User: What surface does this nanobody cover on its target, a nucleotide pyrophosphohydrolase from Candidatus Thermoplasmatota?

Target sequence: MRISEAQRLIREMYFQRDRARGLLGTYLWFIEEVGELAEAMREGEGMEEEFADVLAWLLSLANLVGVDVEGAFLSKYYDKAPGRS

Starting nanobody: QVQLVESGGGLVQAGGSLRLSCAASGRGFRRYNIAWFRQAPGKEREFVAAVRRDGSTEYADSVKGRFTISRDNAKNTVFLQMNSLKPEDTAVYYCAAIGPYAPTFSEFFADYWGQGTQVTVSS

Predicted complex (target, then binder):
Amino acid sequence: MRISEAQRLIREMYFQRDRARGLLGTYLWFIEEVGELAEAMREGEGMEEEFADVLAWLLSLANLVGVDVEGAFLSKYYDKAPGRS
Amino acid sequence: QVQLVESGGGLVQAGGSLRLSCAASGRGFRRYNIAWFRQAPGKEREFVAAVRRDGSTEYADSVKGRFTISRDNAKNTVFLQMNSLKPEDTAVYYCAAIGPYAPTFSEFFADYWGQGTQVTVSS
């Protein structure tokens, strides 16, 4: 699955709810999910789910502000990848 | 990643009491507000009561003074004490996990649901 496909999936599932919650509320919840990932890493349990959750909330934020994450990532990092330039 | 299981429903005579439990498993229960909803046959699901992660509570007008919600974070459980029960309280009762930044206690914002427990109040 490409990043753009995951972003579209998250938009289909959550965009209306995220918009009703608003950008600030969605951002605050995202920061809390990052904290959940940190706790899972410290405990050595549940990391896979927390990585998925953090990615999903990041994509929700991107949808709220109109950023194409895959396009942005390639634009910033593709020419800097080892063996590329 | 939060799993919710309701229990404590049953048949009770009008004026009686029941205590519902919403037991949570999985990660992150303490970061959610927990709300009870109920649905009578042929009706829309309606908000009953909520307890926020900071311990503050909210009640529907129809249950104020009769129902008390509480949470025990050590046991990952939320309770709904239902006193002075009336036949119109008959419904399937659901607990739901709602993120703390949702603007309202609406089922629209519920991230996780239990399967429900039946409460029947006979006259």
């Amino acid at each position: 699955m490409r990043i753009s496909e995951a972003q579209r999936l998250i938009r289909e599932m959550y965009f209306q709810r995220d918009r009703a919650r608003g950008l600030l509320g969605t951002y605050l919840w995202f920061i809390e999910e990052v904290g959940e990932l940190a706790e899972a890493m410290r405990e050595g349990e549940g990391m896979e789910e927390e990585f998925a959750d953090v990615l999903a909330w990041l994509l929700s934020l991107a949808n709220l502000v109109g950023v194409d994450v895959e396009g942005a990532f390639l634009s910033k990092y593709y020419d800097k990848a080892p063996g590329r330039s | 990643q939060v799993q919710l299981v309701e229990s404590g429903g049953g048949l009770v005579q009008a004026g009686g009491s029941l205590r519902l439990s919403c037991a949570a498993s999985g990660r992150g229960f303490r970061r959610y507000n927990i709300a009870w909803f109920r649905q009578a046959p042929g009706k829309e699901r309606e908000f009953v009561a909520a307890v926020r992660r900071d311990g503050s509570t909210e009640y529907a007008d129809s249950v104020k003074g009769r129902f008390t919600i509480s949470r025990d974070n050590a046991k990952n459980t939320v309770f709904l004490q239902m006193n002075s029960l009336k036949p119109e309280d008959t419904a399937v009762y659901y607990c739901a996990a709602i993120g703390p930044y949702a603007p309202t206690f609406s089922e629209f914002f519920a991230d996780y649901w239990g399967q429900g427990t039946q409460v029947t109040v006979s006259s």

Reply: It covers a helical surface where the target's Leu28 and Trp29 lie among basic residues, Arg17 and Arg21, and acidic ones, including Glu32, Glu36 and Glu43. The contacts come mostly from the binder's CDR1 and CDR3 loops. Numbering is sequential along each chain, with no antibody scheme. All structures and binding effects here are computed, so experiments might show something different.

User: Each trial is compared with the incumbent, the best design so far. The first takes the binder's Tyr101 to Leu. This CDR3 tyrosine lies against the target's Arg21, Gly25, Leu28, Trp29 and Glu32, and hydrogen bonds to Glu32. What happens?

Reply: Predicted binding is far weaker, and the binder cannot be placed reliably. Leucine remains hydrophobic, but probably cannot stand in for a broad ring tipped with a hydroxyl.

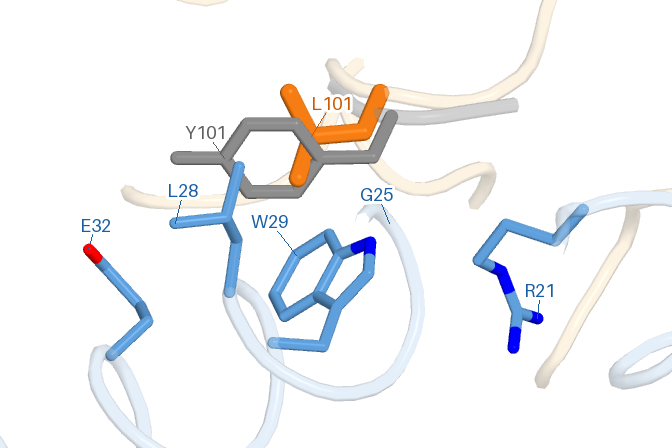
Tyr101 to Leu near target Arg21, Leu28, Trp29 and Glu32, with the old side chain gray, the new one orange and target residues blue. In every panel, a dashed line is a polar contact in that particular model; the text follows the consensus of the predictions, so the two can differ.

User: What about Pro103 to Asp? This CDR3 proline only grazes the target's Ala20 and Arg21.

Reply: The replacement is predicted to be harmful, leaving the pose uncertain. Such light contact explains little; proline's rigidity may help shape the loop.

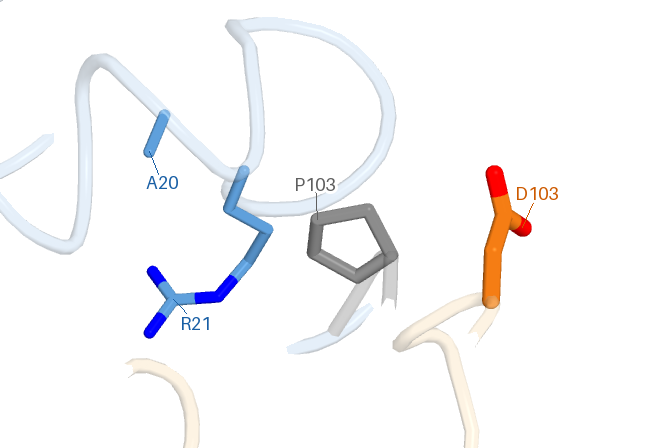
Pro103 to Asp near target Ala20 and Arg21.

User: And Tyr101 to Trp, at the ring that spans the target's Arg21 to Glu32?

Reply: The predicted effect is negative, though less so than with leucine, and no dependable pose emerges. An aromatic ring may preserve some of the fit, but tryptophan is bulkier and lacks the hydroxyl that bonds to Glu32.

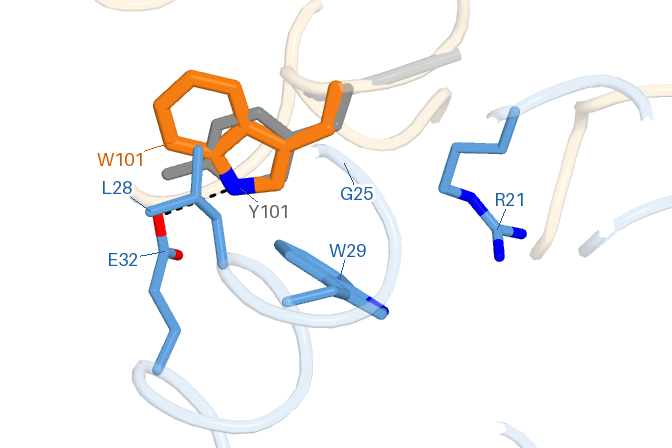
Tyr101 to Trp near target Gly25, Leu28, Trp29 and Glu32.

User: How does Tyr101 to Glu fare in that same spot?

Reply: It is predicted to be very harmful, with the binder's placement unresolved. Glutamate gives up the ring and would probably bring negative charge close to the target's Glu32.

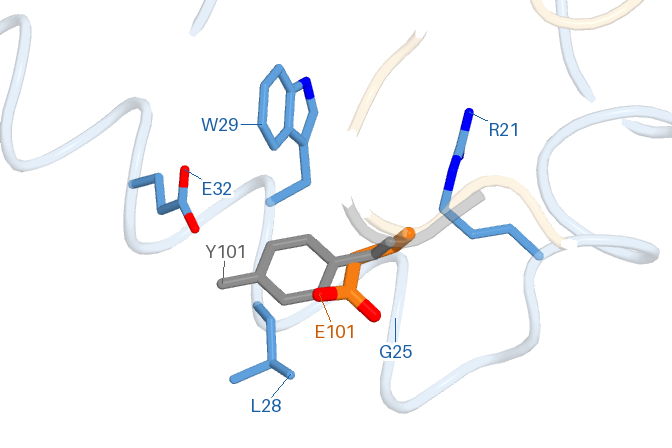
Tyr101 to Glu near target Arg21, Leu28, Trp29 and Glu32.

User: In CDR1, Gly28 has no consistent contact with the target. What does Gly28 to Lys do?

Reply: Predicted binding is stronger, and this becomes the incumbent. The lysine forms salt bridges with the target's Glu33, Glu50 and Asp53 and rests against Glu36. A long, positive side chain seems well matched to this acidic cluster.

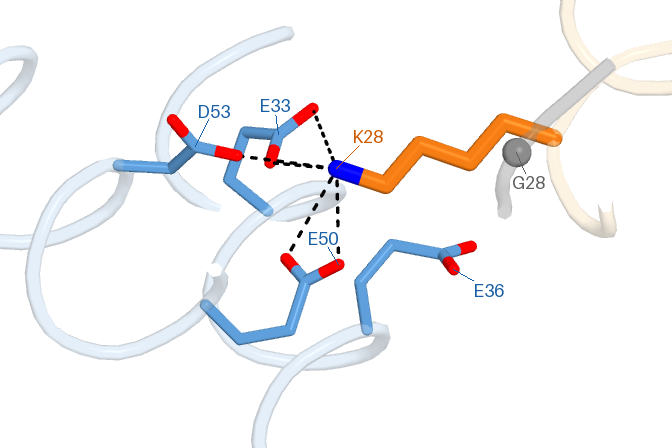
Gly28 to Lys near target Glu33, Glu36, Glu50 and Asp53.

User: Next come Arg27 to Gln and Tyr101 to Asp together. The CDR1 arginine pairs with the target's Glu43, and the tyrosine still covers Leu28 and Trp29 and bonds to Glu32.

Reply: The predicted effect is strongly negative, and the model settles on no pose. Glutamine cannot make a salt bridge, while aspartate replaces the ring with a charge likely to repel Glu32. Earlier trials make position 101 a suspect, but the two effects cannot be separated.

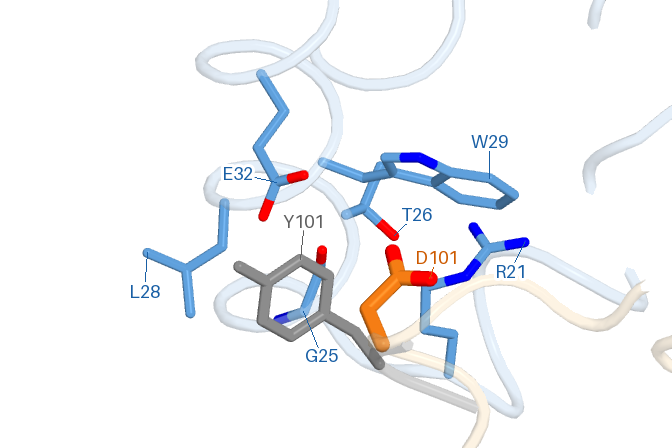
Tyr101 to Asp, laid onto the earlier design's pose, near target Arg21, Leu28, Trp29 and Glu32.

User: What of Pro100 to Ile with Phe109 to Asp? Both are in CDR3, the proline against the target's Trp29 and the phenylalanine against Arg17 and Ala20.

Reply: Together they are predicted to be very harmful, and the binding arrangement is unclear. Either a changed loop shape or the loss of phenylalanine's nonpolar surface could be responsible.

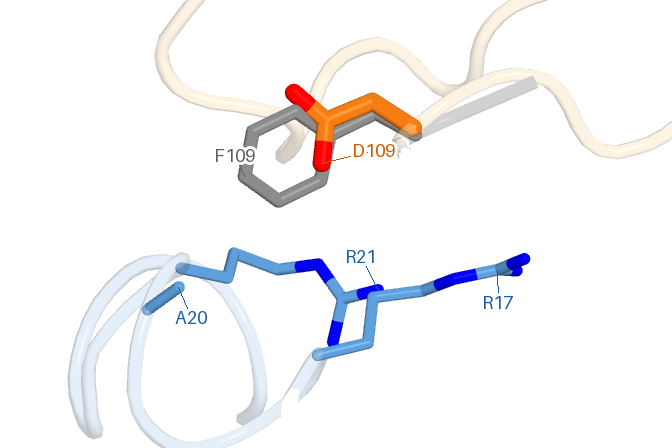
Phe109 to Asp, laid onto the earlier design's pose, near target Arg17, Ala20 and Arg21.

User: And Pro100 to Leu alone, at that contact with Trp29?

Reply: Predicted binding is much weaker, again without a trustworthy pose. Hydrophobicity alone appears insufficient. Proline's compact ring may both fit against Trp29 and hold the neighbouring Tyr101 in position.

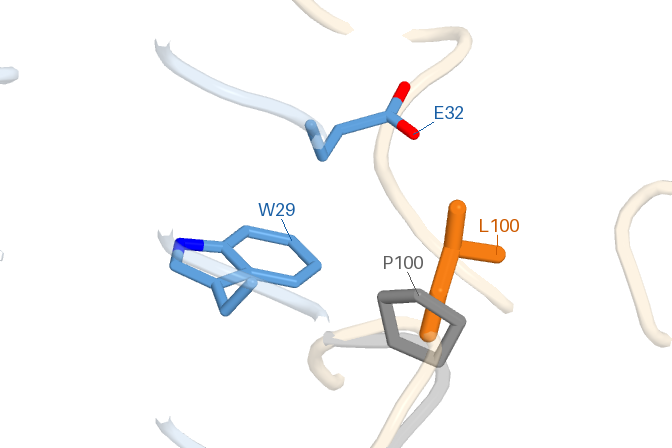
Pro100 to Leu near target Trp29 and Glu32.

User: Now take Tyr101 to Trp with Phe108 to Tyr. The tyrosine occupies its patch around Trp29, while the CDR3 phenylalanine touches the target's Gln16 and Arg17, with a backbone hydrogen bond to Arg17.

Reply: This pair has a large negative predicted effect, and its placement is unreliable. Tryptophan at 101 is already unfavorable alone, but on an earlier incumbent, so the share due to Tyr108 is unknown.

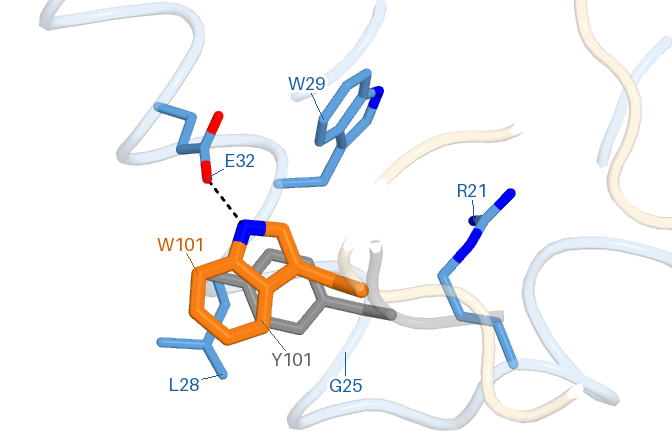
Tyr101 to Trp near target Arg21, Leu28, Trp29 and Glu32.

User: The binder's Tyr32, in CDR1, also leans on Trp29. What follows from Tyr32 to Pro?

Reply: It is predicted to be highly harmful, with no clear docking position. Proline removes the aromatic ring and constrains the backbone, and either change could disturb the contact.

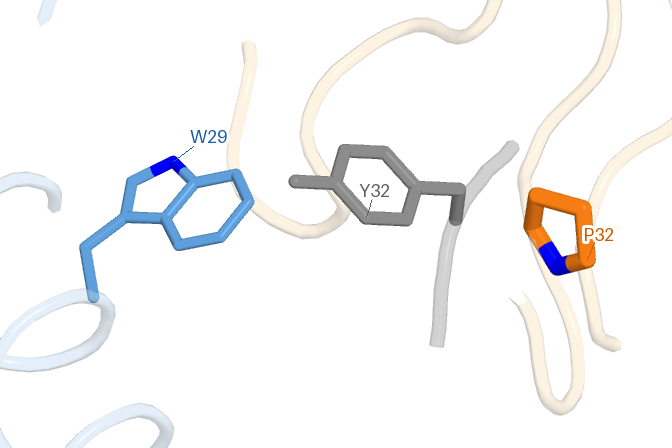
Tyr32 to Pro near target Trp29.

User: Gly99, in CDR3, makes no lasting target contact. What about Gly99 to Ile?

Reply: The replacement is predicted to be helpful and joins Lys28 in the incumbent. Isoleucine nestles against the target's Arg21, Trp29 and Trp57. Its branched, nonpolar side chain probably fills space that glycine leaves empty.

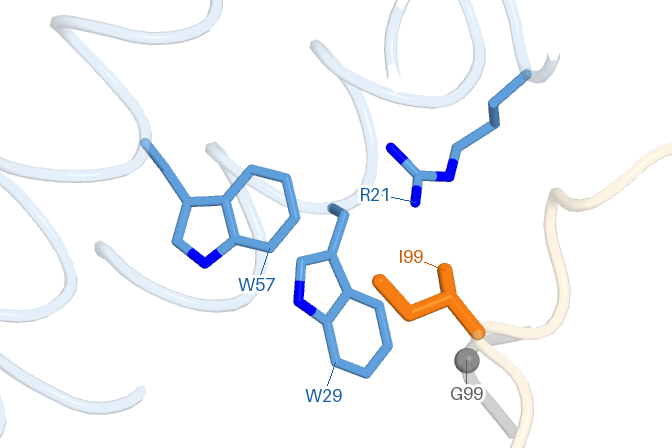
Gly99 to Ile near target Arg21, Trp29 and Trp57.

User: Then there is Thr104 to Ser with Asp111 to Glu, both in CDR3. The threonine has no regular contact, and the aspartate forms a salt bridge with the target's Arg17.

Reply: The predicted effect is positive, so both are carried forward. Ser104 makes no regular contact either, whereas Glu111 lies along Arg17 and pairs with both Arg17 and Arg21. Elsewhere, the binder's Arg27 loses a salt bridge with Glu50. Glutamate's extra reach is a plausible cause of the gain, though this trial does not isolate it.

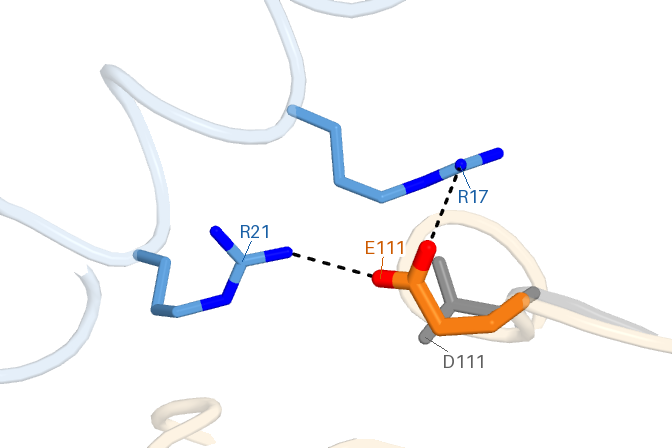
Asp111 to Glu near target Arg17 and Arg21.

User: What happens with Ile99 to Lys, where isoleucine meets Arg21, Trp29 and Trp57?

Reply: Predicted binding is far weaker. Lysine still touches both tryptophans, but puts its positive charge near the target's Arg21, and the binder's Glu111 loses its salt bridge with Arg17. Repulsion probably unsettles this region.

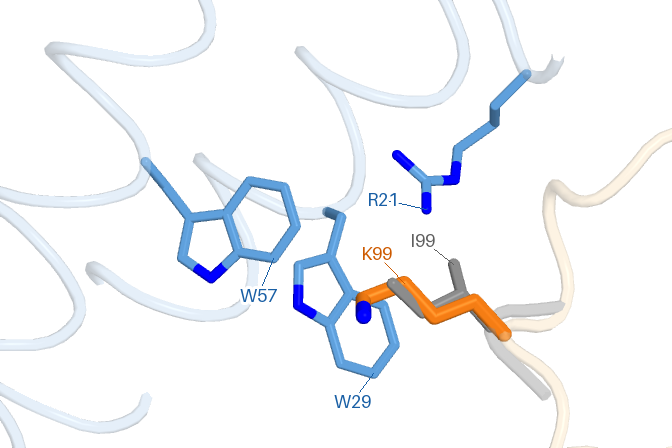
Ile99 to Lys near target Arg21, Trp29 and Trp57.

User: And Lys28 to Thr? The lysine pairs with the target's Glu33, Glu50 and Asp53.

Reply: That is predicted to be harmful. Threonine keeps no stable contact, presumably because it is short and uncharged. The binder's Arg31 gains a salt bridge with Glu36, which apparently does not compensate.

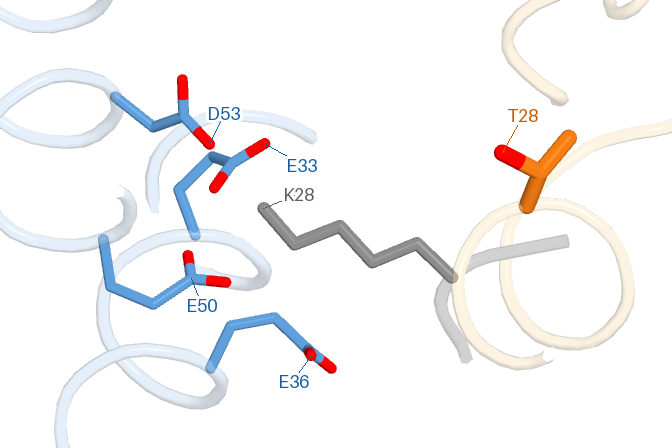
Lys28 to Thr near target Glu33, Glu36, Glu50 and Asp53.

User: What does Ile99 to Gly do, restoring the starting residue beside Arg21 and the tryptophans?

Reply: The predicted effect is strongly negative. Position 99 loses its contacts, and Glu111 loses its hold on Arg17 and Arg21, despite new bonds from the binder's Gln1 to Asp53 and Arg31 to Glu36. Isoleucine may therefore help position the glutamate as well as fill space.

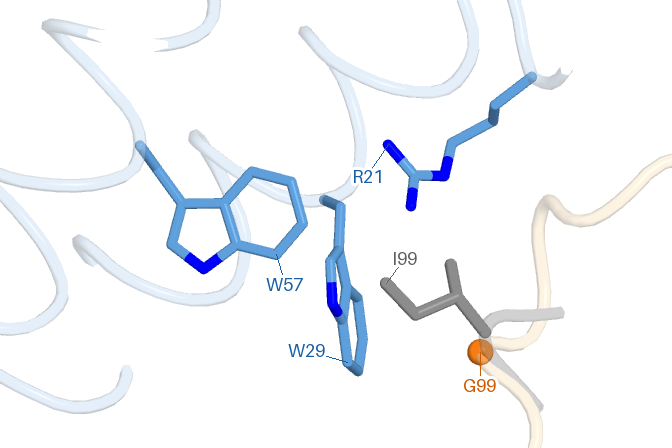
Ile99 to Gly near target Arg21, Trp29 and Trp57.

User: Consider Ile99 to Pro with Phe108 to Leu. The isoleucine touches Arg21, Trp29 and Trp57, and the phenylalanine touches Gln16 and Arg17.

Reply: The combination is predicted to be very harmful. Pro99 retains only Trp29. Leu108 touches Arg17 but loses Gln16 and the backbone hydrogen bond, while Arg31 gains a salt bridge with Glu36. Poorer filling at 99 would fit the earlier trials, but neither replacement is tested alone.

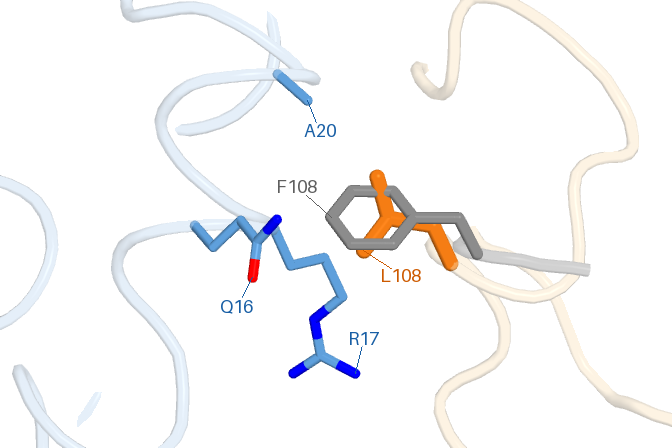
Phe108 to Leu near target Gln16, Arg17 and Ala20.

User: How about Glu111 to Asp, at the residue bridging the target's Arg17 and Arg21?

Reply: Predicted binding is weaker. Aspartate keeps the salt bridge with Arg17, but no longer lies along it or reaches Arg21. Since Ser104 stays in place, this isolates position 111 and suggests that length matters as well as charge.

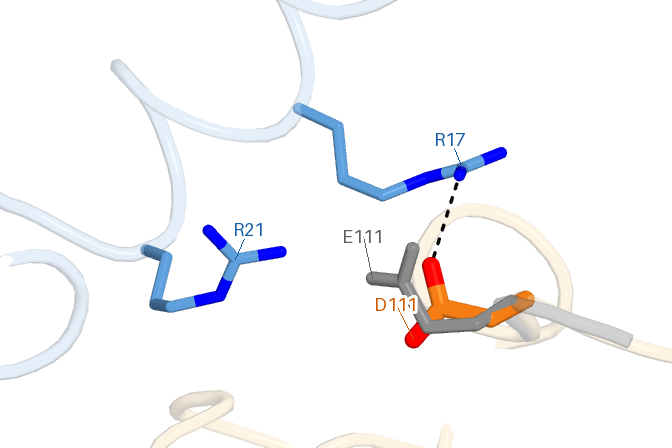
Glu111 to Asp near target Arg17 and Arg21.

User: What about Lys28 to Ser with Ile99 to Gly? The lysine sits in the acidic cluster, and the isoleucine against Arg21 and the tryptophans.

Reply: Their predicted effect is large and negative. Neither small residue holds a target contact. The binder's Arg31 also comes away from Glu32, and Glu111 loses its salt bridge with Arg17. Gly99 alone has a similarly large effect, so serine's share is unclear.

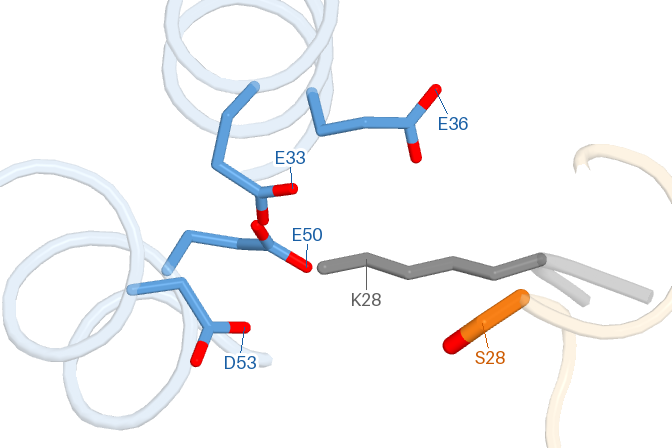
Lys28 to Ser near target Glu33, Glu36, Glu50 and Asp53.

User: And Phe108 to Ser? The ring rests on Gln16 and Arg17, and the backbone bonds to Arg17.

Reply: It is predicted to be harmless, with about the same result as the incumbent, which stays. Serine loses the ring's contacts but keeps the backbone hydrogen bond. The ring therefore seems dispensable, which points toward Pro99 or the lost backbone bond in the trial with Leu108.

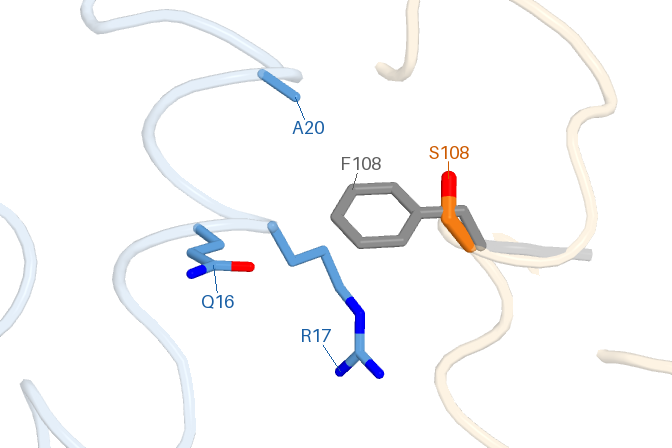
Phe108 to Ser near target Gln16, Arg17 and Ala20.

User: Which design is best overall?

Reply: The best carries Gly28 to Lys, Gly99 to Ile, Thr104 to Ser and Asp111 to Glu. Its predicted binding is far stronger than the starting design's, and its interface is modelled with confidence.

Final sequence: QVQLVESGGGLVQAGGSLRLSCAASGRKFRRYNIAWFRQAPGKEREFVAAVRRDGSTEYADSVKGRFTISRDNAKNTVFLQMNSLKPEDTAVYYCAAIIPYAPSFSEFFAEYWGQGTQVTVSS

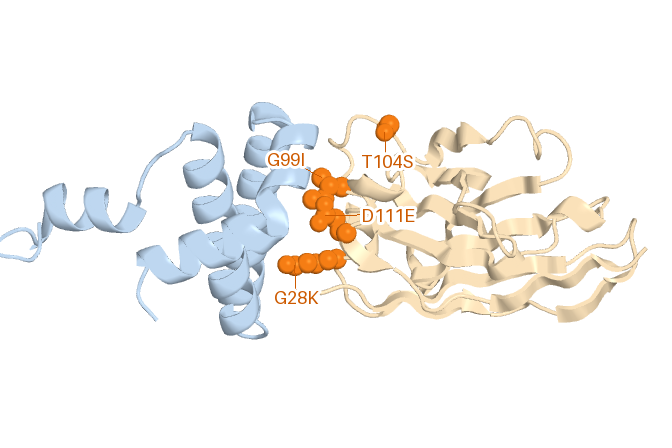
The final complex, with the target pale blue, the binder pale orange and side chains that differ from the start as orange spheres.

User: What does this target want from a binder?

Reply: The predictions favor close nonpolar contact around the target's Trp29, flanked by complementary charges. The binder's Tyr32, Ile99, Pro100 and Tyr101 form that centre. Position 99 suits a branched hydrophobic residue reaching Trp57, position 100 suits proline, and position 101 prefers tyrosine, with its hydrogen bond to Glu32, over every alternative tried.

On the target's acidic side, the predictions favor a long, positive residue at binder position 28, reaching Glu33, Glu50 and Asp53. The binder's Arg27, Arg31 and Arg53 also form salt bridges there, though none is tested alone. On the basic side, glutamate at 111 is long enough to engage both Arg17 and Arg21. The backbone at binder positions 108 and 110 bonds to Arg17, and 108 tolerates serine.

The predictions argue against positive charge at 99 beside Arg21, negative charge at 101 beside Glu32, and shorter side chains at 28, 99 or 111. They also disfavor proline at 32, leucine in place of Pro100 and aspartate in place of Pro103, changes that may disturb the shape of the loops.